User: The target is a MerR family transcriptional regulator from Coriobacteriales: MYAISEMASLFNVSRQTLIYYDKIGLFKPAVVNEKGYRFYSPTQIPLMRLICMLRDLGLELDEIDRLTSTFDIGEMTDHLRSRVQALDEQMVTHNFFRKLTTA

The starting 75-residue minibinder is: MTREERMRRVLDRYPSSERFGLSPEVKQLFIDAASLADPNSMADALVAVYAALRSGRLSKAAIVRLLEEFGEVFR

The predicted pose of the binder on its target:
Amino acid sequence: MYAISEMASLFNVSRQTLIYYDKIGLFKPAVVNEKGYRFYSPTQIPLMRLICMLRDLGLELDEIDRLTSTFDIGEMTDHLRSRVQALDEQMVTHNFFRKLTTA
Amino acid sequence: MTREERMRRVLDRYPSSERFGLSPEVKQLFIDAASLADPNSMADALVAVYAALRSGRLSKAAIVRLLEEFGEVFR
């Protein structure tokens, strides 16, 4: 089990972020003890990684919550593909100019 | 043909070199996702694809194609 501070450090996020994810239902601790301390299971690491990835891709929290709650893998891969494609179009323009100056 | 077998055929099209393509460890994540089809193994596979993009092991075009092929295995 990871305490909230250990979990926050592992993903380079604040404890406040994890508390907020709990409050909105996006990512909840596995156990809350009698003192109210939050603990997370190692089995939750894949989901937290996925959430962080989707945030890095620019998805809003509401959309991330829907995708991870339904977990339709076809929809998930389509969203990821579309986001990567949009970045590729911007990167291709910049990379093209770089290749011309270096070739 | 099983989902696992279809995934293996997809992965055969990608090199397994240390510098380019999909490492054997990452290919195993895709195989596990196809076999188990559980949220955790699927999450691990998708994150590994994103990591391959961020590290430059695959071009963005190759990542887009891989994501399309990955999704088709589960349709």

How does it sit?

Reply: Binder helices 3 and 4 cover a hydrophobic patch including target L50, M53, I73, L80 and V84, with salt bridges at its edges. Every structure and every gain, loss or tie here is computed, not measured.

User: Rate M to A at position 42, Y to K at 50 and L to F at 53. Binder M42 touches target F71 and I73; Y50, target M53, D56 and L57; L53, target V84.

Reply: Very harmful, most likely. No reliable pose emerges, perhaps because hydrophobic packing is sacrificed. The start remains the incumbent, the best design so far.

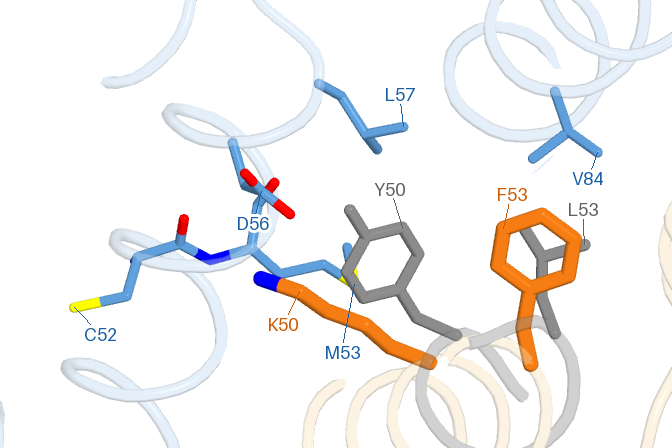
Y to K at 50 and L to F at 53 near target M53, D56 and V84, with old side chains gray, new ones orange and target residues blue. In every panel, a dashed line is a polar contact in that particular model; the description keeps to bonds found in a majority of the models.

User: Does L to F at position 46, K to R at 60 and F to I at 70 retain, exceed or fall short of the incumbent's binding? Respectively, these touch target L50/I73/M76/L80, D88/M91 and I73/T77.

Reply: It is predicted to fall far short. Binder F46 trades target L50 for T77, and R60 forms a salt bridge with target D88. Binder I70 loses steady contact, possibly outweighing that bridge.

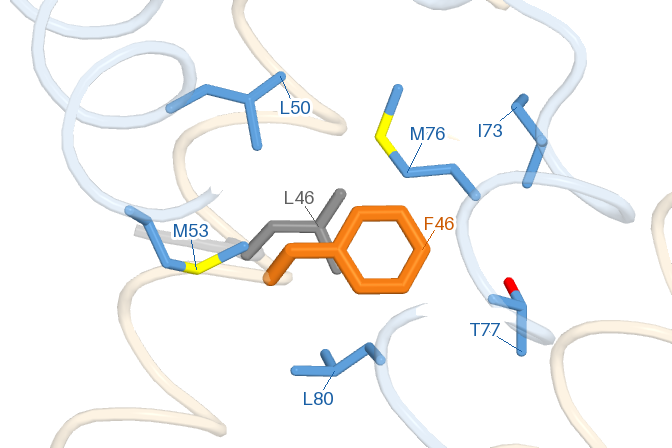
L to F at 46 among target I73, M76 and L80.

User: Say we engineer P to A at position 39, A to E at 43 and E to D at 68, which touch target F71, P46/L50 and, faintly, R81. Gain, loss or no change?

Reply: A large predicted loss, with no dependable pose. A carboxylate at 43 probably suits its nonpolar neighbors poorly.

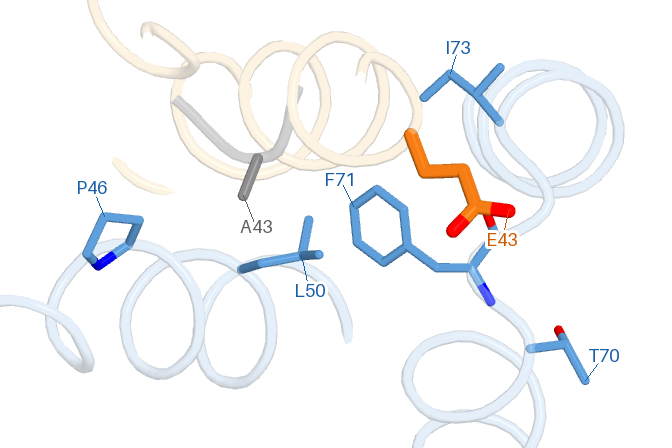
A to E at 43 near target P46 and L50.

User: Can Y to E at position 50, I to R at 63 and E to D at 68 be regarded as beneficial? Binder Y50 hydrogen-bonds to target D56, I63 meets target V84, and E68 grazes target R81.

Reply: No, the model finds them severely detrimental and cannot place the binder. Binder E50 might repel target D56, while R63 brings charge to a hydrophobic contact.

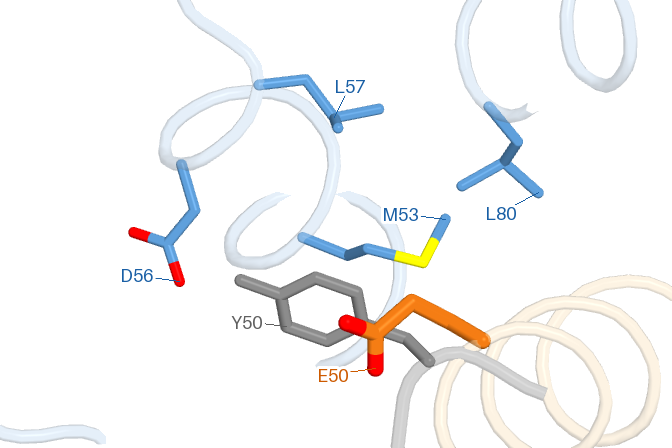
Y to E at 50 near target M53 and D56.

User: P to R at position 39, A to I at 43, R to K at 54: good idea or bad? They contact target F71, P46/L50 and D56.

Reply: Good idea: predicted affinity rises, making this the incumbent. All three keep their partners, while binder I43 adds target F71 and K54 adds target M91. Binder L46 and V47 lose target L50. Fuller packing at 43 may help, though no mutation is isolated.

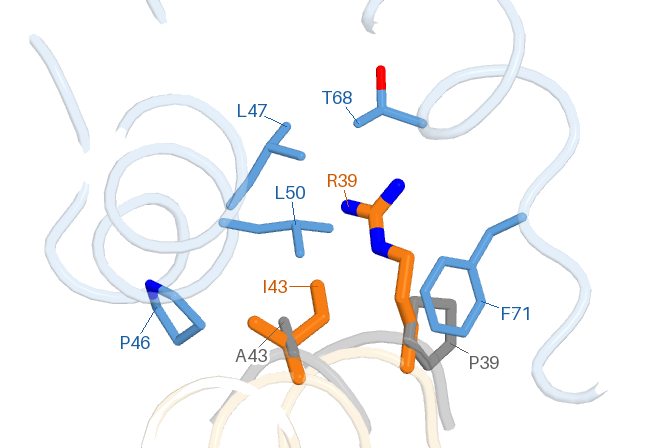
A to I at 43 and P to R at 39 near target L50 and F71.

User: Should R to E at position 39, L to M at 53 and F to L at 70 bind worse? The originals touch target F71, V84 and I73/T77.

Reply: Yes, much worse in the prediction. The pose shifts: binder E39 keeps target F71, M53 adds target R83 and L87, and L70 only grazes target I73. Losing the ring may loosen that end.

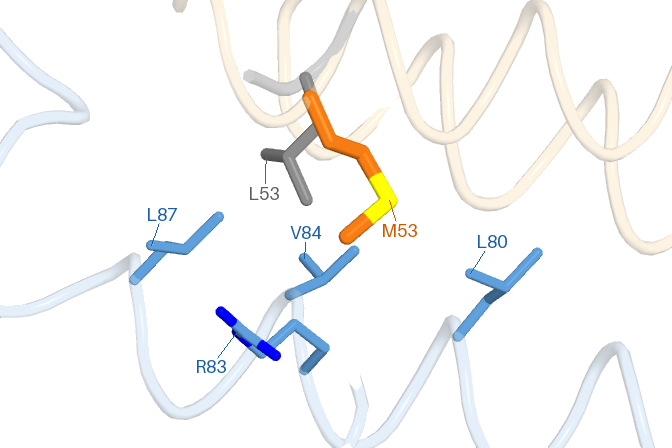
L to M at 53 near target R83, V84 and L87.

User: Rate Y to K at position 50, L to A at 53 and F to K at 74, which contact target M53/D56/L57, V84 and I73.

Reply: Strongly harmful, most likely. The placement becomes uncertain, plausibly because three hydrophobic contacts are stripped together.

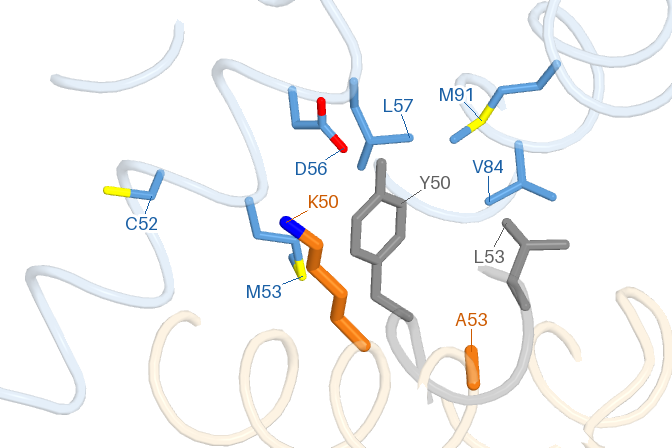
Y to K at 50 and L to A at 53 near target M53 and V84.

User: How does R to E at position 39, I to F at 43 and Y to D at 50 compare with the incumbent? These touch target F71, P46/L50/F71 and M53/D56/L57.

Reply: Predicted binding falls far short, without a trustworthy pose. Binder F43 may crowd its site, and D50 may repel target D56.

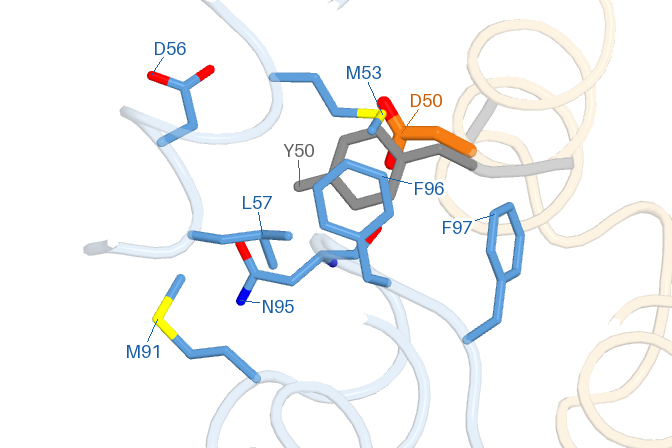
Y to D at 50 near target D56 and L57.

User: Gain or loss with R to K at position 39, G to A at 56 and L to E at 67? Binder R39 meets target F71, G56 nothing steadily, and L67 target L80/R81.

Reply: A heavy computed loss, with no settled pose. Charge beside target L80 could be costly despite nearby R81.

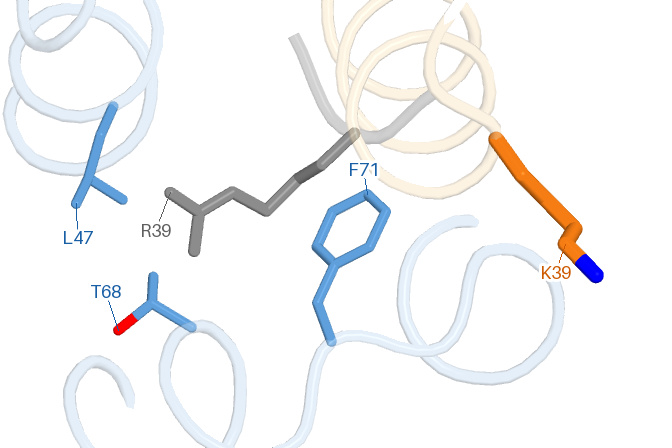
R to K at 39 near target F71.

User: Are V to E at position 47, K to W at 54 and R to Y at 75 beneficial? They contact target R49, D56/M91 and D78.

Reply: No, they are predicted to be detrimental. Binder E47 gains a salt bridge to target R49, W54 meets target N95, and Y75 target G74. Losing the bridges to target D56 and D78, plus binder N40's hydrogen bond, probably costs more.

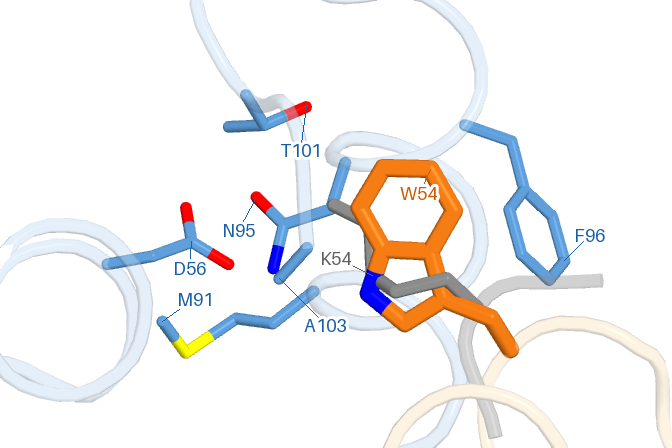
K to W at 54 near target D56 and N95.

User: D to E at position 44, L to E at 46, L to I at 67: good idea? The first grazes target P46/R49; the others touch target I73/M76/L80 and L80/R81.

Reply: Bad idea; modelled binding drops sharply and the pose is unresolved. Burying glutamate at 46 is a likely cause.

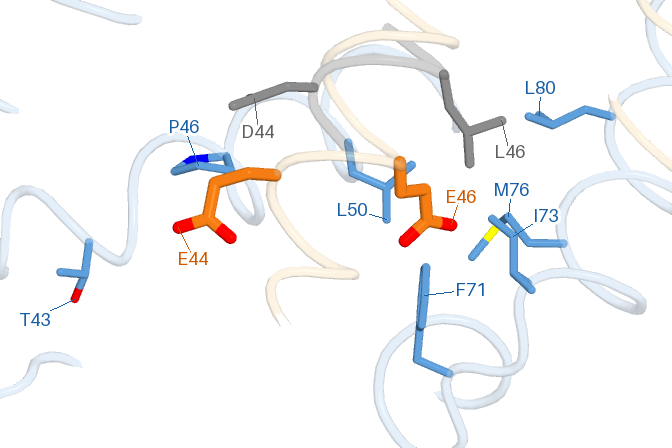
L to E at 46 and D to E at 44 near target P46, I73 and M76.

User: Should R to Q at position 39, Y to F at 50 and L to K at 67 bind worse? These contact target F71, M53/D56/L57 and L80/R81.

Reply: Yes, far worse by prediction, with no credible pose. Binder F50 lacks the hydroxyl for target D56, and K67 may repel target R81.

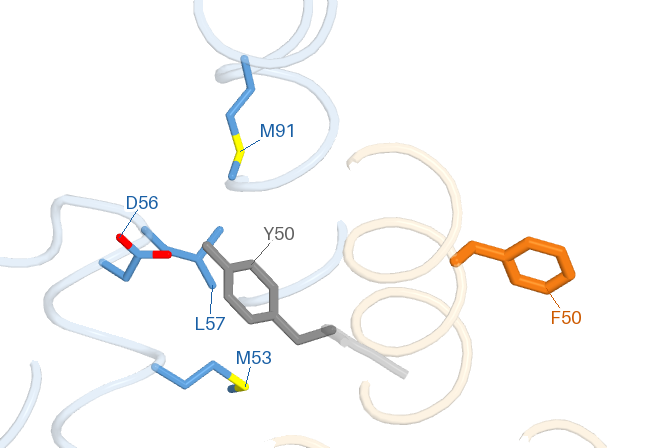
Y to F at 50 near target M53 and D56.

User: Rate A to T at position 52, V to L at 64 and E to R at 68. Binder A52 has no steady contact, V64 touches target R81/Q85, and E68 grazes target R81.

Reply: Beneficial, most likely, and this becomes the incumbent. Binder T52 stays clear, while L64 adds target V84 as I63 loses it. Binder R68 rests against target R81 despite their like charges. Leucine's reach may help, but the credit cannot be separated.

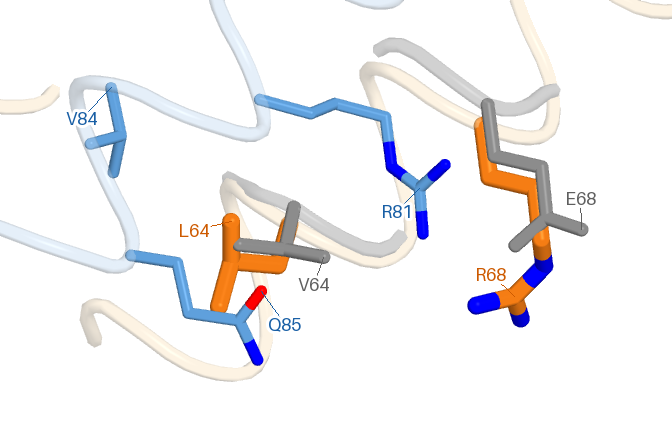
V to L at 64 and E to R at 68 near target R81, V84 and Q85.

User: Does I to G at position 43, Y to F at 50 and L to I at 64 retain binding? They touch target P46/L50/F71, M53/D56/L57 and R81/V84/Q85.

Reply: It is expected to fall far short, and no pose is convincing. Glycine removes packing and may weaken the helix, while the hydroxyl at 50 disappears again.

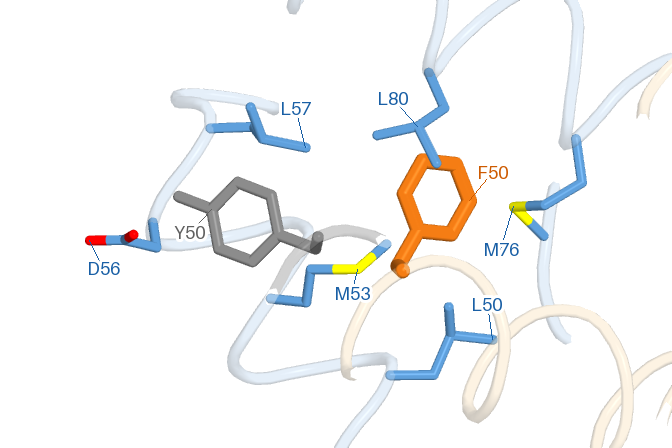
Y to F at 50 near target D56 and L57.

User: Say we engineer K to H at position 60, L to F at 67 and F to I at 74, which contact target V84/Q85/D88, L80/R81 and I73. Gain or loss?

Reply: A large predicted loss, leaving the pose undetermined. Mostly neutral histidine probably forfeits the salt bridge to target D88.

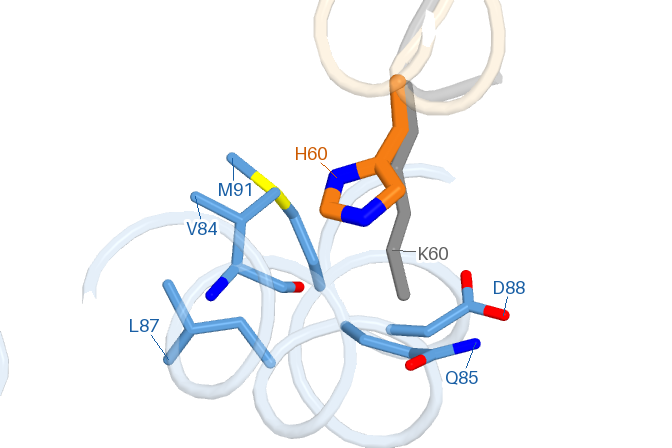
K to H at 60 near target Q85 and D88.

User: Are R to S at position 39, L to N at 67 and F to W at 74 beneficial? These touch target F71, L80/R81 and I73.

Reply: No, they are strongly detrimental in the model, which finds no secure placement. Polar asparagine may suit target L80 poorly.

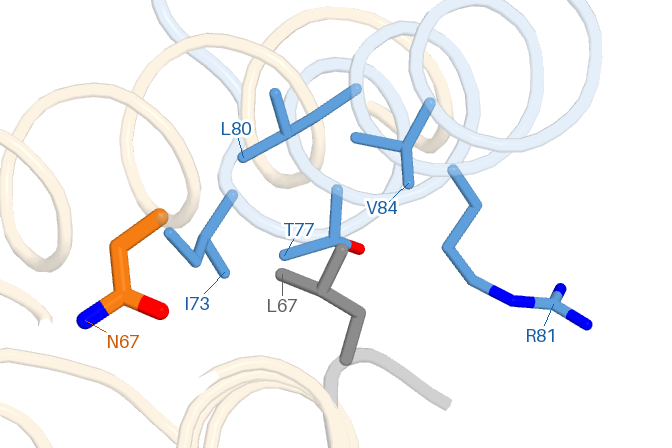
L to N at 67 near target L80 and R81.

User: R to Q at position 39, K to E at 54, F to R at 70: good or bad? They contact target F71, D56 and I73/T77.

Reply: Bad; predicted binding plunges, with no firm pose. Binder E54 likely turns attraction to target D56 into repulsion, and R70 puts charge against target I73.

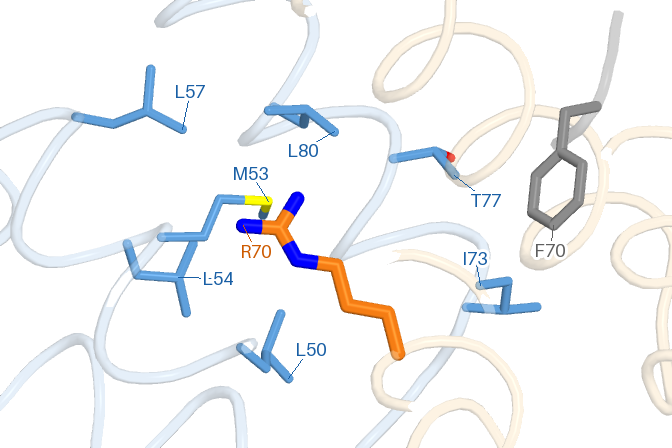
F to R at 70 near target I73 and T77.

User: Should V to I at position 10, R to E at 65 and F to Y at 70 bind worse? Only binder F70 has steady contacts, with target I73/T77.

Reply: No, predicted binding is about the same, so the incumbent stays. Binder Y70 keeps both contacts, suggesting the ring is what matters. Binder I10 and E65 remain off the interface, and R68's charge no longer sits close to target R81.

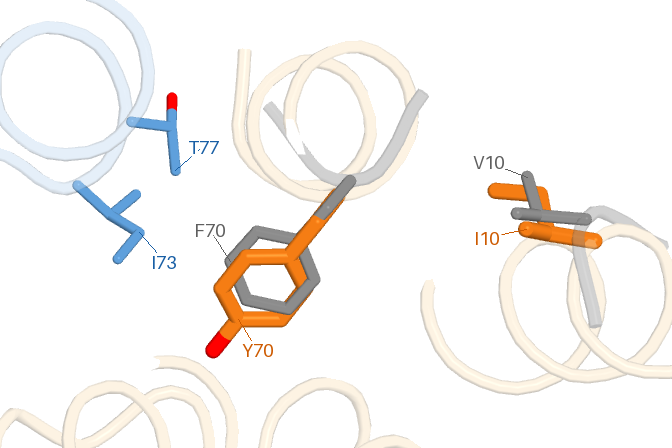
F to Y at 70 and V to I at 10, with target I73 and T77.

User: Which design is best overall, and what does this target want?

Reply: The best carries R39, I43, T52, K54, L64 and R68, and is predicted to bind far better than the start: MTREERMRRVLDRYPSSERFGLSPEVKQLFIDAASLADRNSMIDALVAVYATLKSGRLSKAAILRLLREFGEVFR

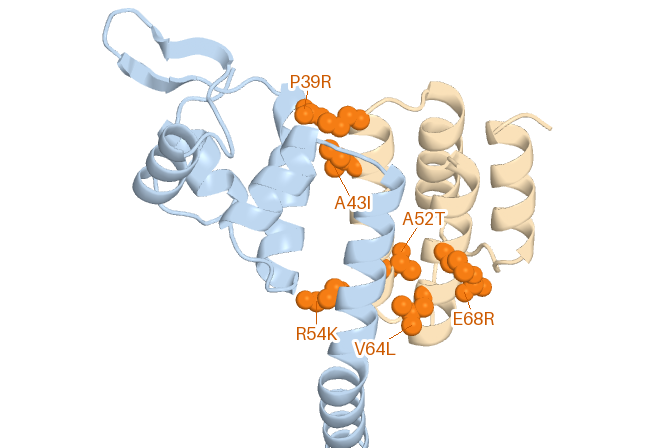
The final complex, target pale blue and binder pale orange, with mutated side chains as orange spheres.

The predictions favor a hydrophobic binder face: isoleucine at 43, leucine at 46, 53, 64 and 67, and aromatic rings at 70 and 74. They favor tyrosine at 50, which both packs and hydrogen-bonds to target D56, and positive residues at 54 and 60, facing target D56 and D88.

They disfavor charge on the hydrophobic face, acids facing target D56, and losing the ring at 70. Every design replacing binder Y50 or L67 fares far worse, even with similar side chains. Since mutations always come in threes, each positional preference remains an inference.